Fitting an antibody to the pyocin activator PrtN

A proline sits in a largely nonpolar loop of PrtN, the pyocin activator protein from Pseudomonadota, with a basic helix on one side and a helix of mixed polar and hydrophobic residues on the other. The binder for this site is an antibody Fv, with a heavy chain (HC) and a light chain (LC). Every structure and outcome here reflects a computer prediction of the interface, and none is a laboratory measurement.

Target sequence: MSQVSTFFALLAEYSESEVPLADVCQKYFGLSPAKAAARAGRHALPIPAWRGGSQKSIWLISLKDLAEFIDKQRELAWREWRLVNS

Starting design: VH: QVQLVQSGAEVKKPGASVKVSCKASGYTFAFSFIHWVRQAPGQGLEWVGWINAYMGYTFYAQKFRGRVTMTRDTSISTAYMELSRLRSDDTAVYYCARKKFPYGVDYEGFDPWGRGTLVTVSS VL: QAVLTQPPSVSGAPGQRVTISCTGSSSNIGGGEDVHWYQQLPGTAPKLLIYENNKRASGVPDRFSGSKSGTSASLAITGLQAEDEADYYCQSYDDSTSGAVFGGGTQLTVL

Predicted starting complex, target first:
């Protein structure tokens, strides 16, 4: 485990266990907020998203699910880097 | 290179079930959706559903709900589609196709496709 | 019935330009969903040609181009070649079904 887990690093940045999809989608999925919302509506994101109570509510994702996804992506990137550089 | 290798052709009787496999290579299977699309002889493409290989969630076209089951085994990079209570109008080539997870370059399209598995349903 | 409407066939001579239309509705293309295009050569699996309306997949020549406007999309092929003879399918997502939808396909003949 690193000095600080991905979950706690994200929690330090976002301060809540759930985060608006729009705040994180560009950095972690490479999607504009509009495209991320469209994918959320048809369940086409890598991790689940939900609305906070109505159709007008913002899309939310779990900070824990995001942290786990980031860790998996990092693991993959590290493996590819080793293969190219060995 | 990225490729999807499907199981071989099958001949089934009405009422039976079929399970088609789709083995991925050349990329990280868990970081994708696998879509299933069928094509009856001389006809167009018809979407069946998808499986999220990362978390195992599925979504099926309404026409196939109750008859189709999609699964995956990440340890062998393989997706499966099982269609039950087969009818003669289920005769088609069944394709698997990858949809990449969004990160960086965003692909909504299906790339690559498997070569297809012919399922023939006849008495 | 295909959710997206394409002409059943189009034809053109070598070197000419052809277009293939794909017409949807407010629940798919008209609702802002992107359009993707696939080429299916005889006896083969479909191959991604255009994604997200106008972006060419890797290895696709620049004589293939796509566009979208309103409830419709169009695939254009310039400098038509014999090897372009194939079936072409448009594909999008439909909000009412929450799933993928395909056009009925267009058979391109090169004369």
């Amino acid at each position: 485990m690193s000095q600080v887990s991905t979950f706690f690093a994200l929690l330090a940045e976002y301060s809540e266990s759930e985060v608006p999809l729009a705040d994180v989608c560009q950095k972690y999925f490479g999607l504009s907020p509009a495209k991320a919302a469209a994918r959320a509506g048809r369940h086409a994101l890598p991790i689940p998203a939900w609305r906070g109570g109505s159709q007008k509510s913002i899309w939310l994702i779990s900070l824990k699910d995001l942290a786990e996804f980031i860790d998996k992506q990092r693991e993959l990137a590290w493996r590819e880097w080793r293969l190219v550089n060995s | 290179q990225v490729q999807l290798v499907q199981s071989g052709a099958e001949v089934k009787k009405p009422g039976a079930s079929v399970k088609v496999s789709c083995k991925a290579s050349g990329y990280t299977f868990a970081f994708s959706f696998i879509h299933w699309v069928r094509q009856a002889p001389g006809q167009g493409l018809e979407w069946v559903g998808w499986i999220n290989a990362y978390m195992g969630y599925t979504f099926y076209a309404q026409k196939f709900r109750g008859r189709v089951t999609m699964t995956r085994d990440t340890s062998i990079s393989t997706a499966y589609m099982e269609l039950s209570r087969l009818r003669s109008d289920d005769t088609a080539v069944y394709y698997c196709a990858r949809k990449k997870f969004p990160y960086g370059v965003d692909y909504e399209g299906f790339d690559p496709w498997g070569r297809g598995t012919l399922v023939t349903v006849s008495s | 019935q295909a959710v997206l409407t394409q002409p059943p066939s189009v034809s053109g001579a070598p070197g000419q330009r052809v277009t293939i239309s794909c017409t949807g509705s407010s629940s798919n293309i008209g609702g802002g969903e992107d359009v993707h295009w696939y080429q299916q050569l005889p006896g083969t699996a479909p191959k991604l040609l255009i994604y997200e309306n106008n972006k060419r997949a890797s290895g696709v020549p620049d004589r293939f181009s796509g566009s979208k406007s309103g409830t419709s999309a169009s695939l254009a092929i310039t400098g038509l070649q014999a090897e372009d003879e194939a079936d072409y399918y448009c594909q999008s997502y439909d909000d009412s079904t929450s799933g993928a939808v395909f056009g009925g396909g267009t058979q391109l003949t090169v004369l």

Numbering is sequential along each chain, and residues without an HC or LC prefix belong to the target. The HC loops initially cover the proline, Pro46, and reach the helix running through Phe69 and Leu76, while acidic residues from both chains face Lys35, Arg39 and Arg42. Each round mutates the running best, which is at first the starting design.

Round 1 changes HC Phe33 to Ile, HC Met55 to Tyr and HC Pro102 to Gly. The phenylalanine lies against Ala44 and Leu45, the methionine against Ile47 and Pro48, and the proline against Leu31, Arg39 and Pro46. The variant is predicted to bind worse. It has no reliable pose, but all three mutations disturb contacts with the target loop, and glycine may also loosen the binder's backbone.

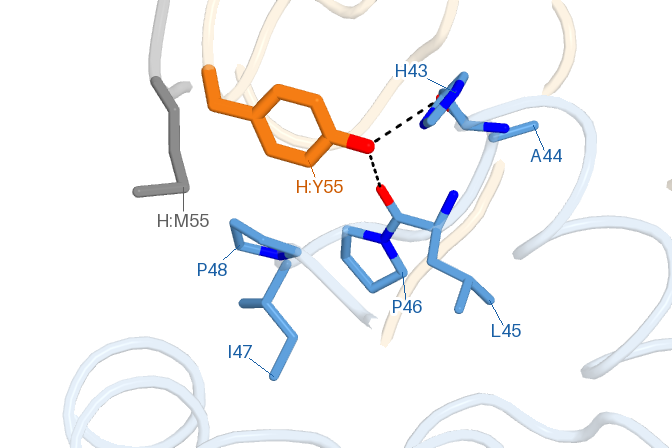
HC Met55 to Tyr beside target His43 through Pro48, with the old side chain gray, the new one orange and target residues blue. These views use one predicted model apiece and draw its polar contacts as dashes; the text counts only contacts that most of the models share.

Round 2 pairs HC Phe31 to Thr with LC Tyr93 to Glu. The first ring touches Lys72, Gln73 and Leu76, and the second rests against Arg42. This pair is predicted to bind worse, and its placement is uncertain. Glutamate could in principle pair with arginine, but that may not repay the loss of two aromatic surfaces.

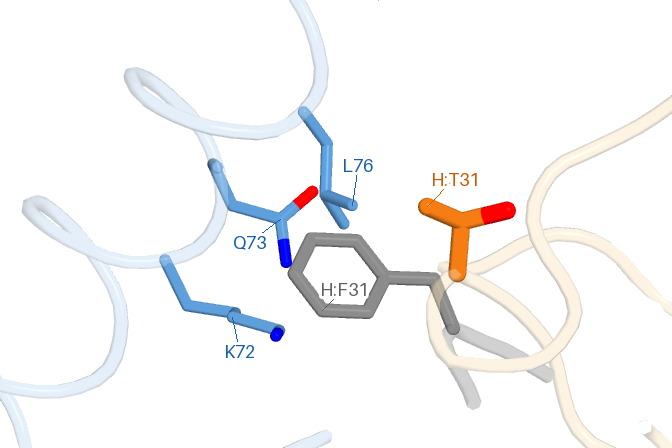
HC Phe31 to Thr with target Lys72, Gln73 and Leu76.

In round 3, the mutations are HC Tyr54 to Leu, HC Phe101 to Leu and HC Tyr103 to Leu. HC Tyr54 contacts Phe69 and Lys72, HC Phe101 spans Pro46 and Phe69, and HC Tyr103 grazes Phe29 and Gln73. The design is predicted to bind worse. Its contacts are unresolved, though leucine, while hydrophobic, may lack the reach of the rings.

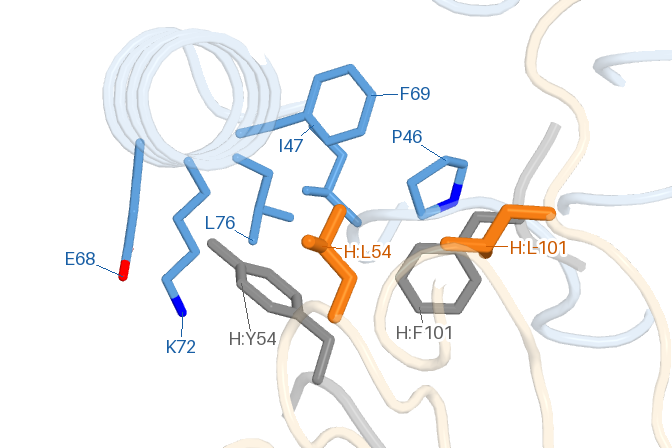
HC Tyr54 to Leu and HC Phe101 to Leu near target Pro46, Phe69 and Lys72.

Round 4 takes HC Phe33 to Tyr, at the contact with Ala44 and Leu45, and LC Tyr93 to Lys, at the contact with Arg42. The result is predicted to bind worse. No dependable structure emerges; the lysine may repel Arg42, or the new hydroxyl may suit its nonpolar neighbours poorly.

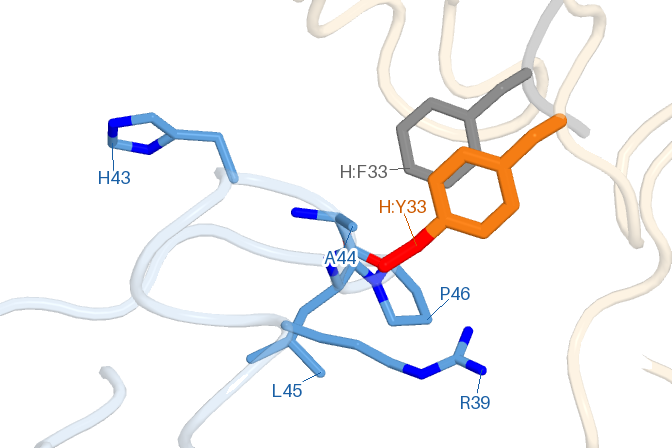
HC Phe33 to Tyr beside target His43, Ala44 and Leu45.

Round 5 combines HC Asn52 to Gln with HC Phe101 to Leu. The asparagine hydrogen bonds to the Pro46 backbone, and the ring touches Pro46 and Phe69. The variant is predicted to bind worse and cannot be placed with confidence. Backbone hydrogen bonds demand close geometry, so glutamine's extra methylene may be a cost.

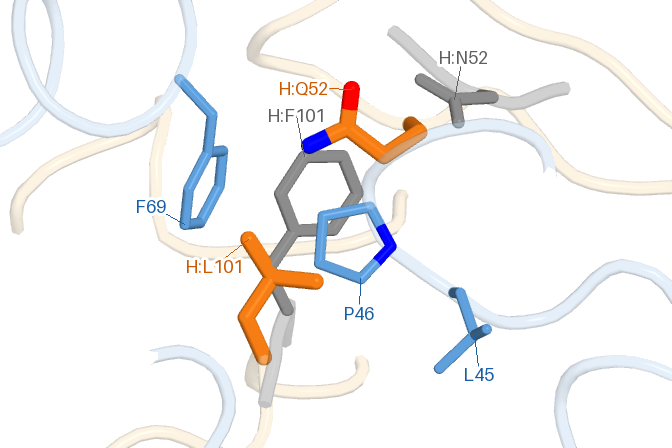
HC Asn52 to Gln and HC Phe101 to Leu with target Leu45, Pro46 and Phe69.

Round 6 changes HC Asn52 to Tyr, HC Pro102 to Val and HC Asp106 to Trp. The first two residues meet Pro46, while the aspartate touches Leu31 and forms a salt bridge with Arg39. This combination is predicted to bind worse. Its pose is unclear, but added bulk and a lost negative charge are plausible causes.

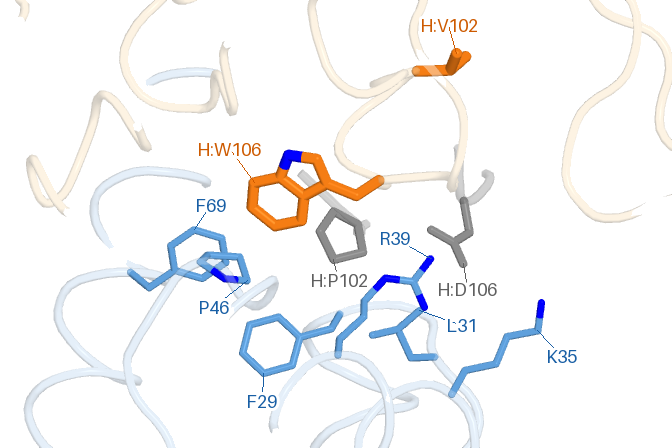
HC Asp106 to Trp and HC Pro102 to Val, overlaid on the earlier pose, near target Leu31, Lys35, Arg39 and Pro46.

Round 7 makes LC Tyr93 to Phe and LC Asp95 to Ser. The tyrosine leans on Arg42, and the aspartate has no lasting target contact. The variant is predicted to bind better and becomes the running best, carrying both mutations forward. LC Phe93 still meets Arg42, suggesting that this contact needs no hydroxyl, and HC Tyr54 now reaches Ile47. The contacts at the mutated positions do not explain the gain.

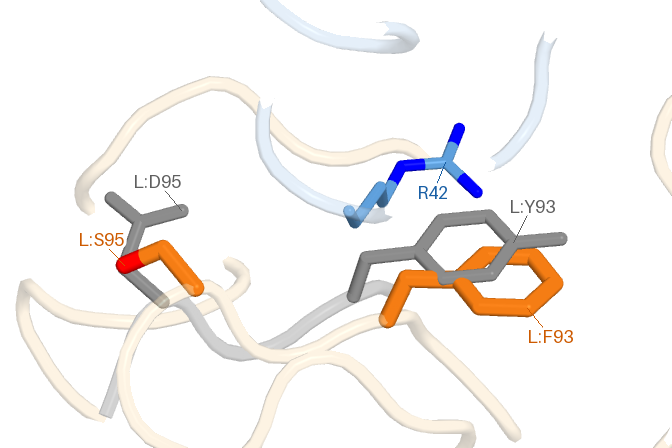
LC Tyr93 to Phe and LC Asp95 to Ser with target Arg42.

Round 8 introduces HC Tyr54 to Leu and HC Tyr57 to Asn. HC Tyr54 lies against Ile47, Phe69 and Lys72 and hydrogen bonds to the Phe69 backbone, whereas HC Tyr57 has no consistent contact in this design. The pair is predicted to bind far worse, with no trustworthy pose. Leucine cannot supply that hydrogen bond, making it the likelier cause.

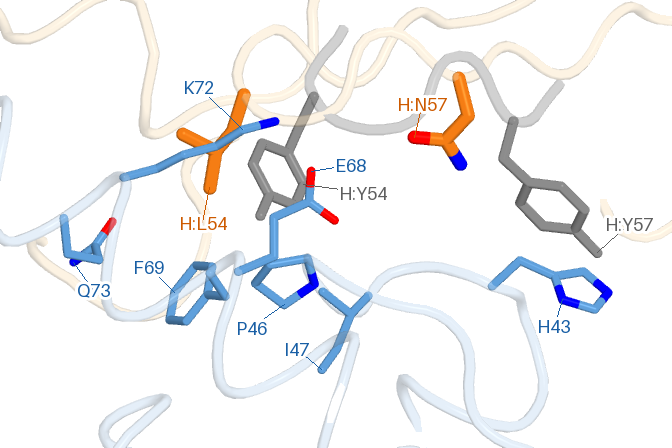
HC Tyr54 to Leu and HC Tyr57 to Asn near target His43, Ile47, Phe69 and Lys72.

Round 9 joins HC Tyr54 to Leu with HC Glu108 to Gly. The tyrosine has the contacts just described, and the glutamate forms salt bridges with Arg39 and Arg42. This design is predicted to bind far worse. Its contacts cannot be read, but it probably loses support on both sides of the site.

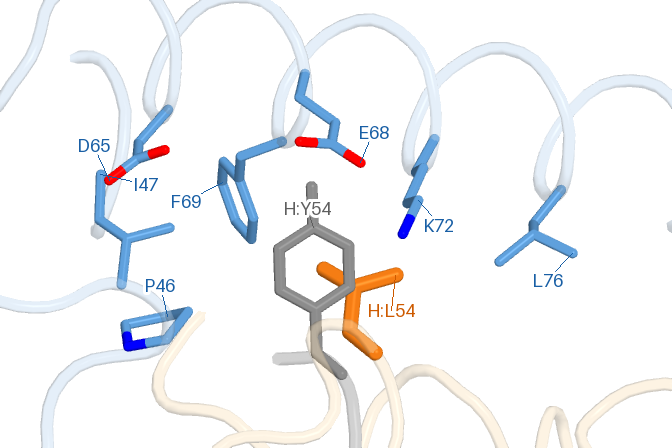
HC Tyr54 to Leu among target Ile47, Glu68, Phe69 and Lys72.

In round 10, HC Asn52 to Arg replaces the partner of the Pro46 backbone, and HC Tyr103 to Ala removes a ring that now lies against Gln73 and Leu76. The variant is predicted to bind far worse and finds no convincing position. Arginine may be too long for the backbone contact, and alanine too short to reach the helix.

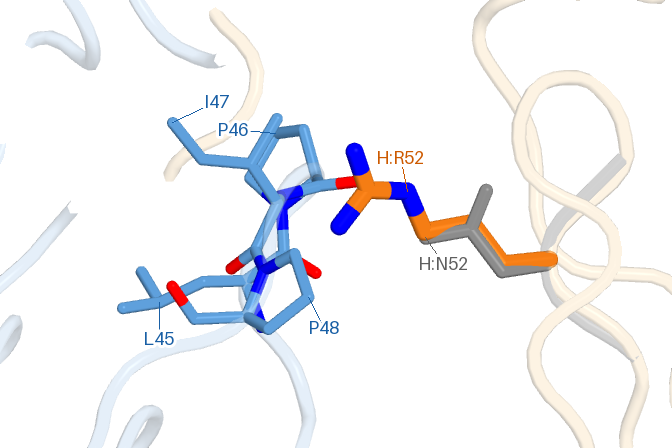
HC Asn52 to Arg, overlaid on the earlier pose, beside target Leu45 through Pro48.

Round 11 changes HC Asn52 to Tyr and HC Met55 to Asn. Together the original residues cover the Pro46 backbone, Ile47 and Pro48. The result is predicted to bind far worse, with its pose unsettled. The loop may prefer the existing arrangement, with a small polar group at its backbone and a nonpolar one over its side chains.

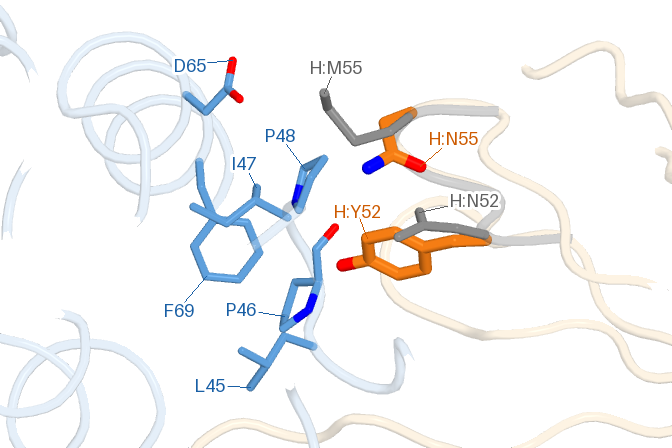
HC Asn52 to Tyr and HC Met55 to Asn, overlaid on the earlier pose, with target Pro46, Ile47 and Pro48.

Round 12 makes HC Phe31 to Asn and HC Phe101 to Leu. The first ring touches Phe69, Lys72, Gln73 and Leu76, and the second Pro46 and Phe69. The design is predicted to bind better, so both mutations enter the running best. HC Asn31 hydrogen bonds to Gln73, while HC Leu101 keeps Pro46 but loses Phe69. An amide may suit this partly polar helix better than a ring does, although neither mutation is tested alone.

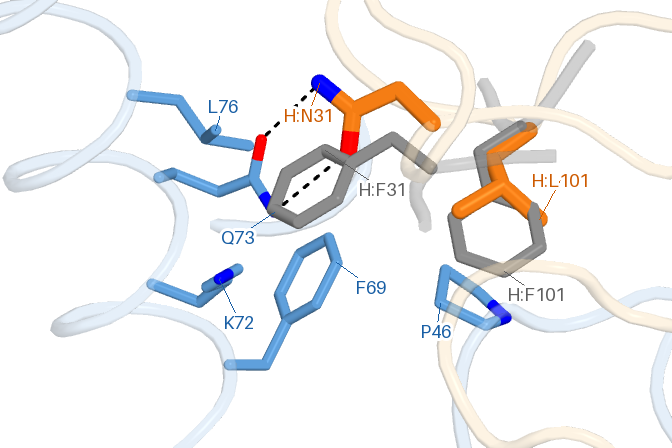
HC Phe31 to Asn and HC Phe101 to Leu with target Pro46, Phe69, Lys72, Gln73 and Leu76.

Round 13 returns HC Asn31 to Phe and LC Phe93 to Tyr, at the Gln73 hydrogen bond and the Arg42 contact respectively. The variant is predicted to bind far worse. It yields no reliable structure, but losing the hydrogen bond is a reasonable explanation, perhaps aggravated by the smaller side chain at HC Leu101.

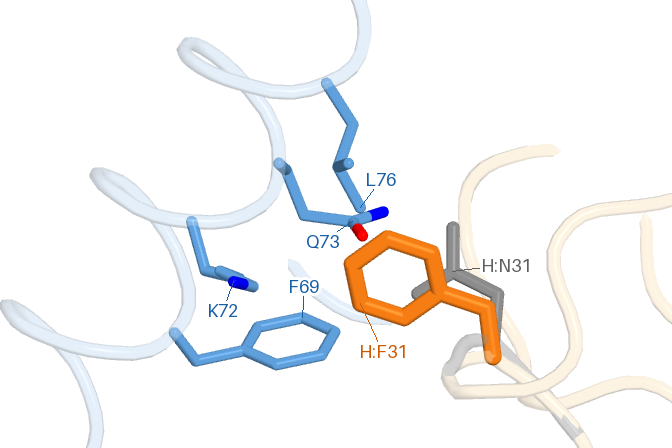
HC Asn31 to Phe beside target Phe69, Lys72, Gln73 and Leu76.

Round 14 combines HC Leu101 to Phe, HC Tyr107 to Asn and LC Phe93 to Tyr. The leucine touches Pro46, HC Tyr107 has no persistent partner, and LC Phe93 meets Arg42. This design is predicted to bind better and becomes the running best with all three mutations. HC Phe101 regains Phe69, HC Asn107 brushes Arg39, and LC Tyr93 keeps Arg42. Elsewhere, HC Pro102 gains contact with Arg39, positively charged HC Lys99 comes close to that same arginine, and LC Ser98 loses contact with Arg42. Fuller packing around Pro46 may outweigh these costs, but no single mutation can be credited.

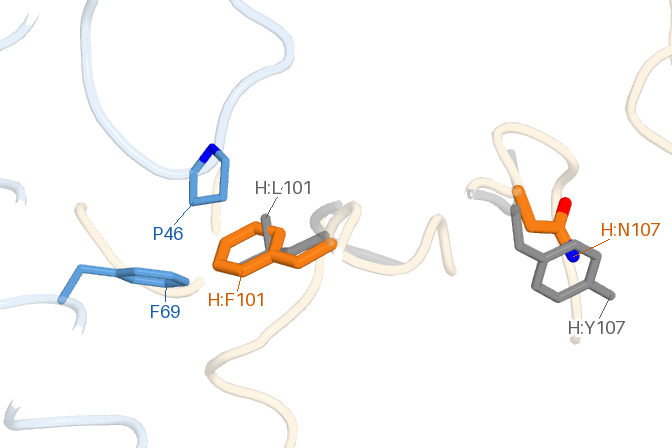
HC Leu101 to Phe and HC Tyr107 to Asn with target Pro46 and Phe69.

Round 15 changes HC Tyr54 to Leu and HC Pro102 to Ile. The tyrosine engages Ile47, Phe69 and Lys72, and the proline Leu31, Arg39 and Pro46. The pair is predicted to bind far worse. HC Leu54 retains Phe69 and Lys72 but loses Ile47 and the backbone hydrogen bond, while HC Ile102 only skims Phe29. HC Phe101 loses Phe69, HC Met55 trades Pro48 for Glu68 and Lys72, HC Ala30 meets Leu76, and HC Lys99 moves away from Arg39. The binder appears to slip toward the Lys72 helix at the expense of the loop.

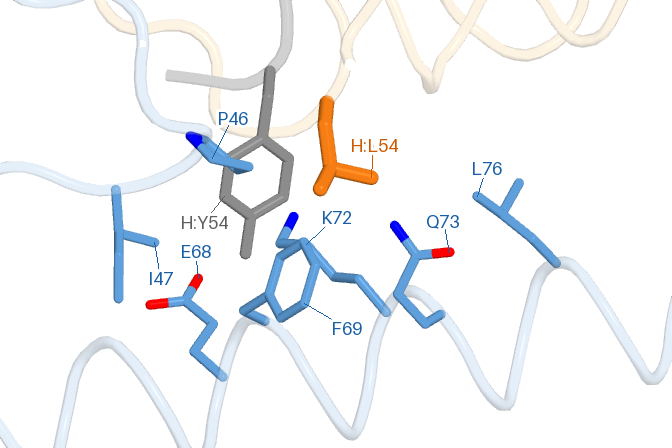
HC Tyr54 to Leu near target Pro46, Ile47, Phe69 and Lys72.

Round 16 takes HC Phe101 to Leu, between Pro46 and Phe69, and LC Tyr93 to His, against Arg42. The variant is predicted to bind far worse, with no clear pose. The same leucine was part of the gain in round 12, so the cause may be the smaller, more polar histidine ring or the changed surroundings.

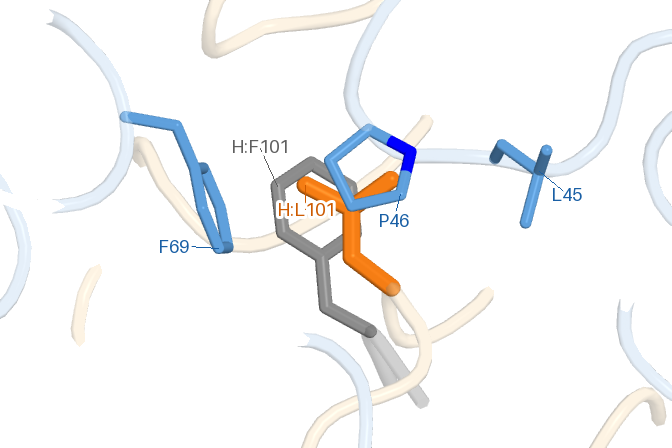
HC Phe101 to Leu with target Leu45, Pro46 and Phe69.

Round 17 introduces HC Met55 to Trp and HC Pro102 to Phe. The methionine covers Ile47 and Pro48, and the proline sits among Leu31, Arg39 and Pro46. The result is predicted to bind far worse. Its geometry is uncertain, but large rings may crowd the target loop, and removing proline may reshape the binder's own.

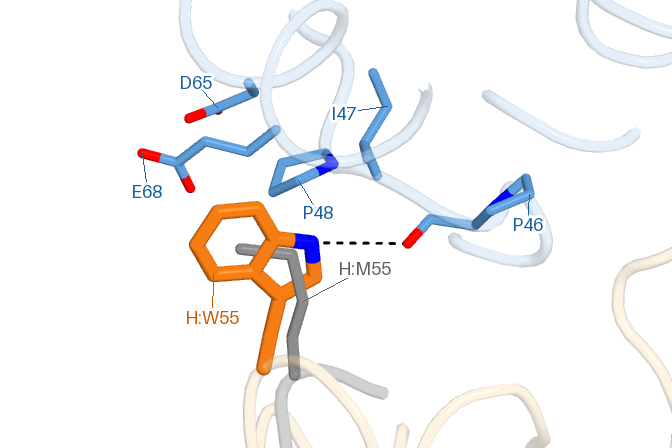
HC Met55 to Trp near target Ile47, Pro48, Asp65 and Glu68.

Round 18 pairs HC Phe101 to Tyr with LC Glu33 to Arg. The ring contacts Pro46 and Phe69, and the glutamate forms a salt bridge with Arg42. This variant is predicted to bind far worse and has no dependable placement. Reversing the charge probably turns attraction into repulsion, and the hydroxyl may be costly to bury.

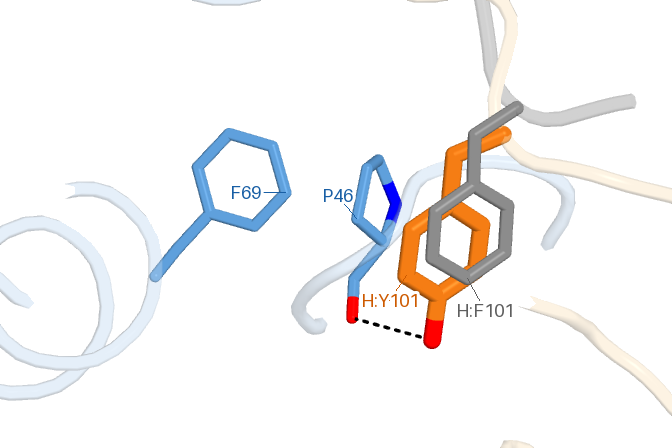
HC Phe101 to Tyr with target Pro46 and Phe69.

The best design overall is that of round 14, which differs from the start by HC Phe31 to Asn, HC Tyr107 to Asn and LC Asp95 to Ser. It is predicted to bind far better than the start, with moderate confidence in the modelled interface.

Final design: VH: QVQLVQSGAEVKKPGASVKVSCKASGYTFANSFIHWVRQAPGQGLEWVGWINAYMGYTFYAQKFRGRVTMTRDTSISTAYMELSRLRSDDTAVYYCARKKFPYGVDNEGFDPWGRGTLVTVSS VL: QAVLTQPPSVSGAPGQRVTISCTGSSSNIGGGEDVHWYQQLPGTAPKLLIYENNKRASGVPDRFSGSKSGTSASLAITGLQAEDEADYYCQSYDSSTSGAVFGGGTQLTVL

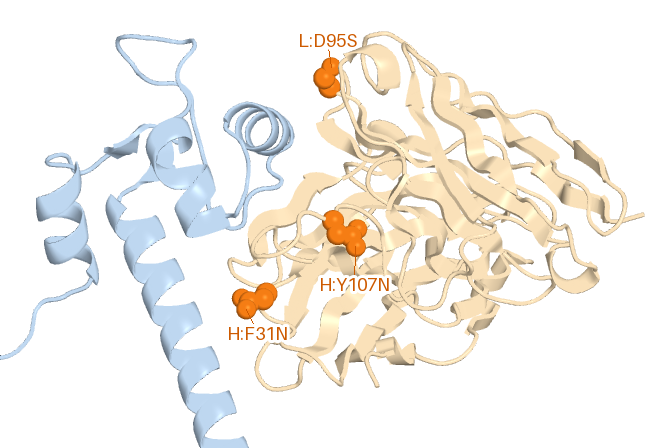
The whole final complex, with the target pale blue, the binder pale orange and side chains that differ from the start as orange spheres.

The predictions favor a binder that fits closely around Pro46. Short, polar HC Asn52 bonds to its backbone, HC Pro102 and HC Phe101 lie against it, and nonpolar HC Phe33 and HC Met55 cover its neighbours. Leucine can replace HC Phe101 in at least one combination. Along the adjoining helix, they favor side chains that hydrogen bond: HC Tyr54, whose ring also touches Ile47, to the Phe69 backbone, and HC Asn31 to Gln73. Facing Lys35, Arg39 and Arg42, they favor the acids HC Asp106, HC Glu108, LC Glu33, LC Asp34 and LC Glu52, though the last two are never varied, with Tyr or Phe at LC position 93.

Because every round changes several residues, the warnings are inferences. The predictions disfavor designs that lengthen HC Asn52, put leucine in place of HC Tyr54, replace HC Pro102, or remove acids or add positive charge opposite the target's arginines.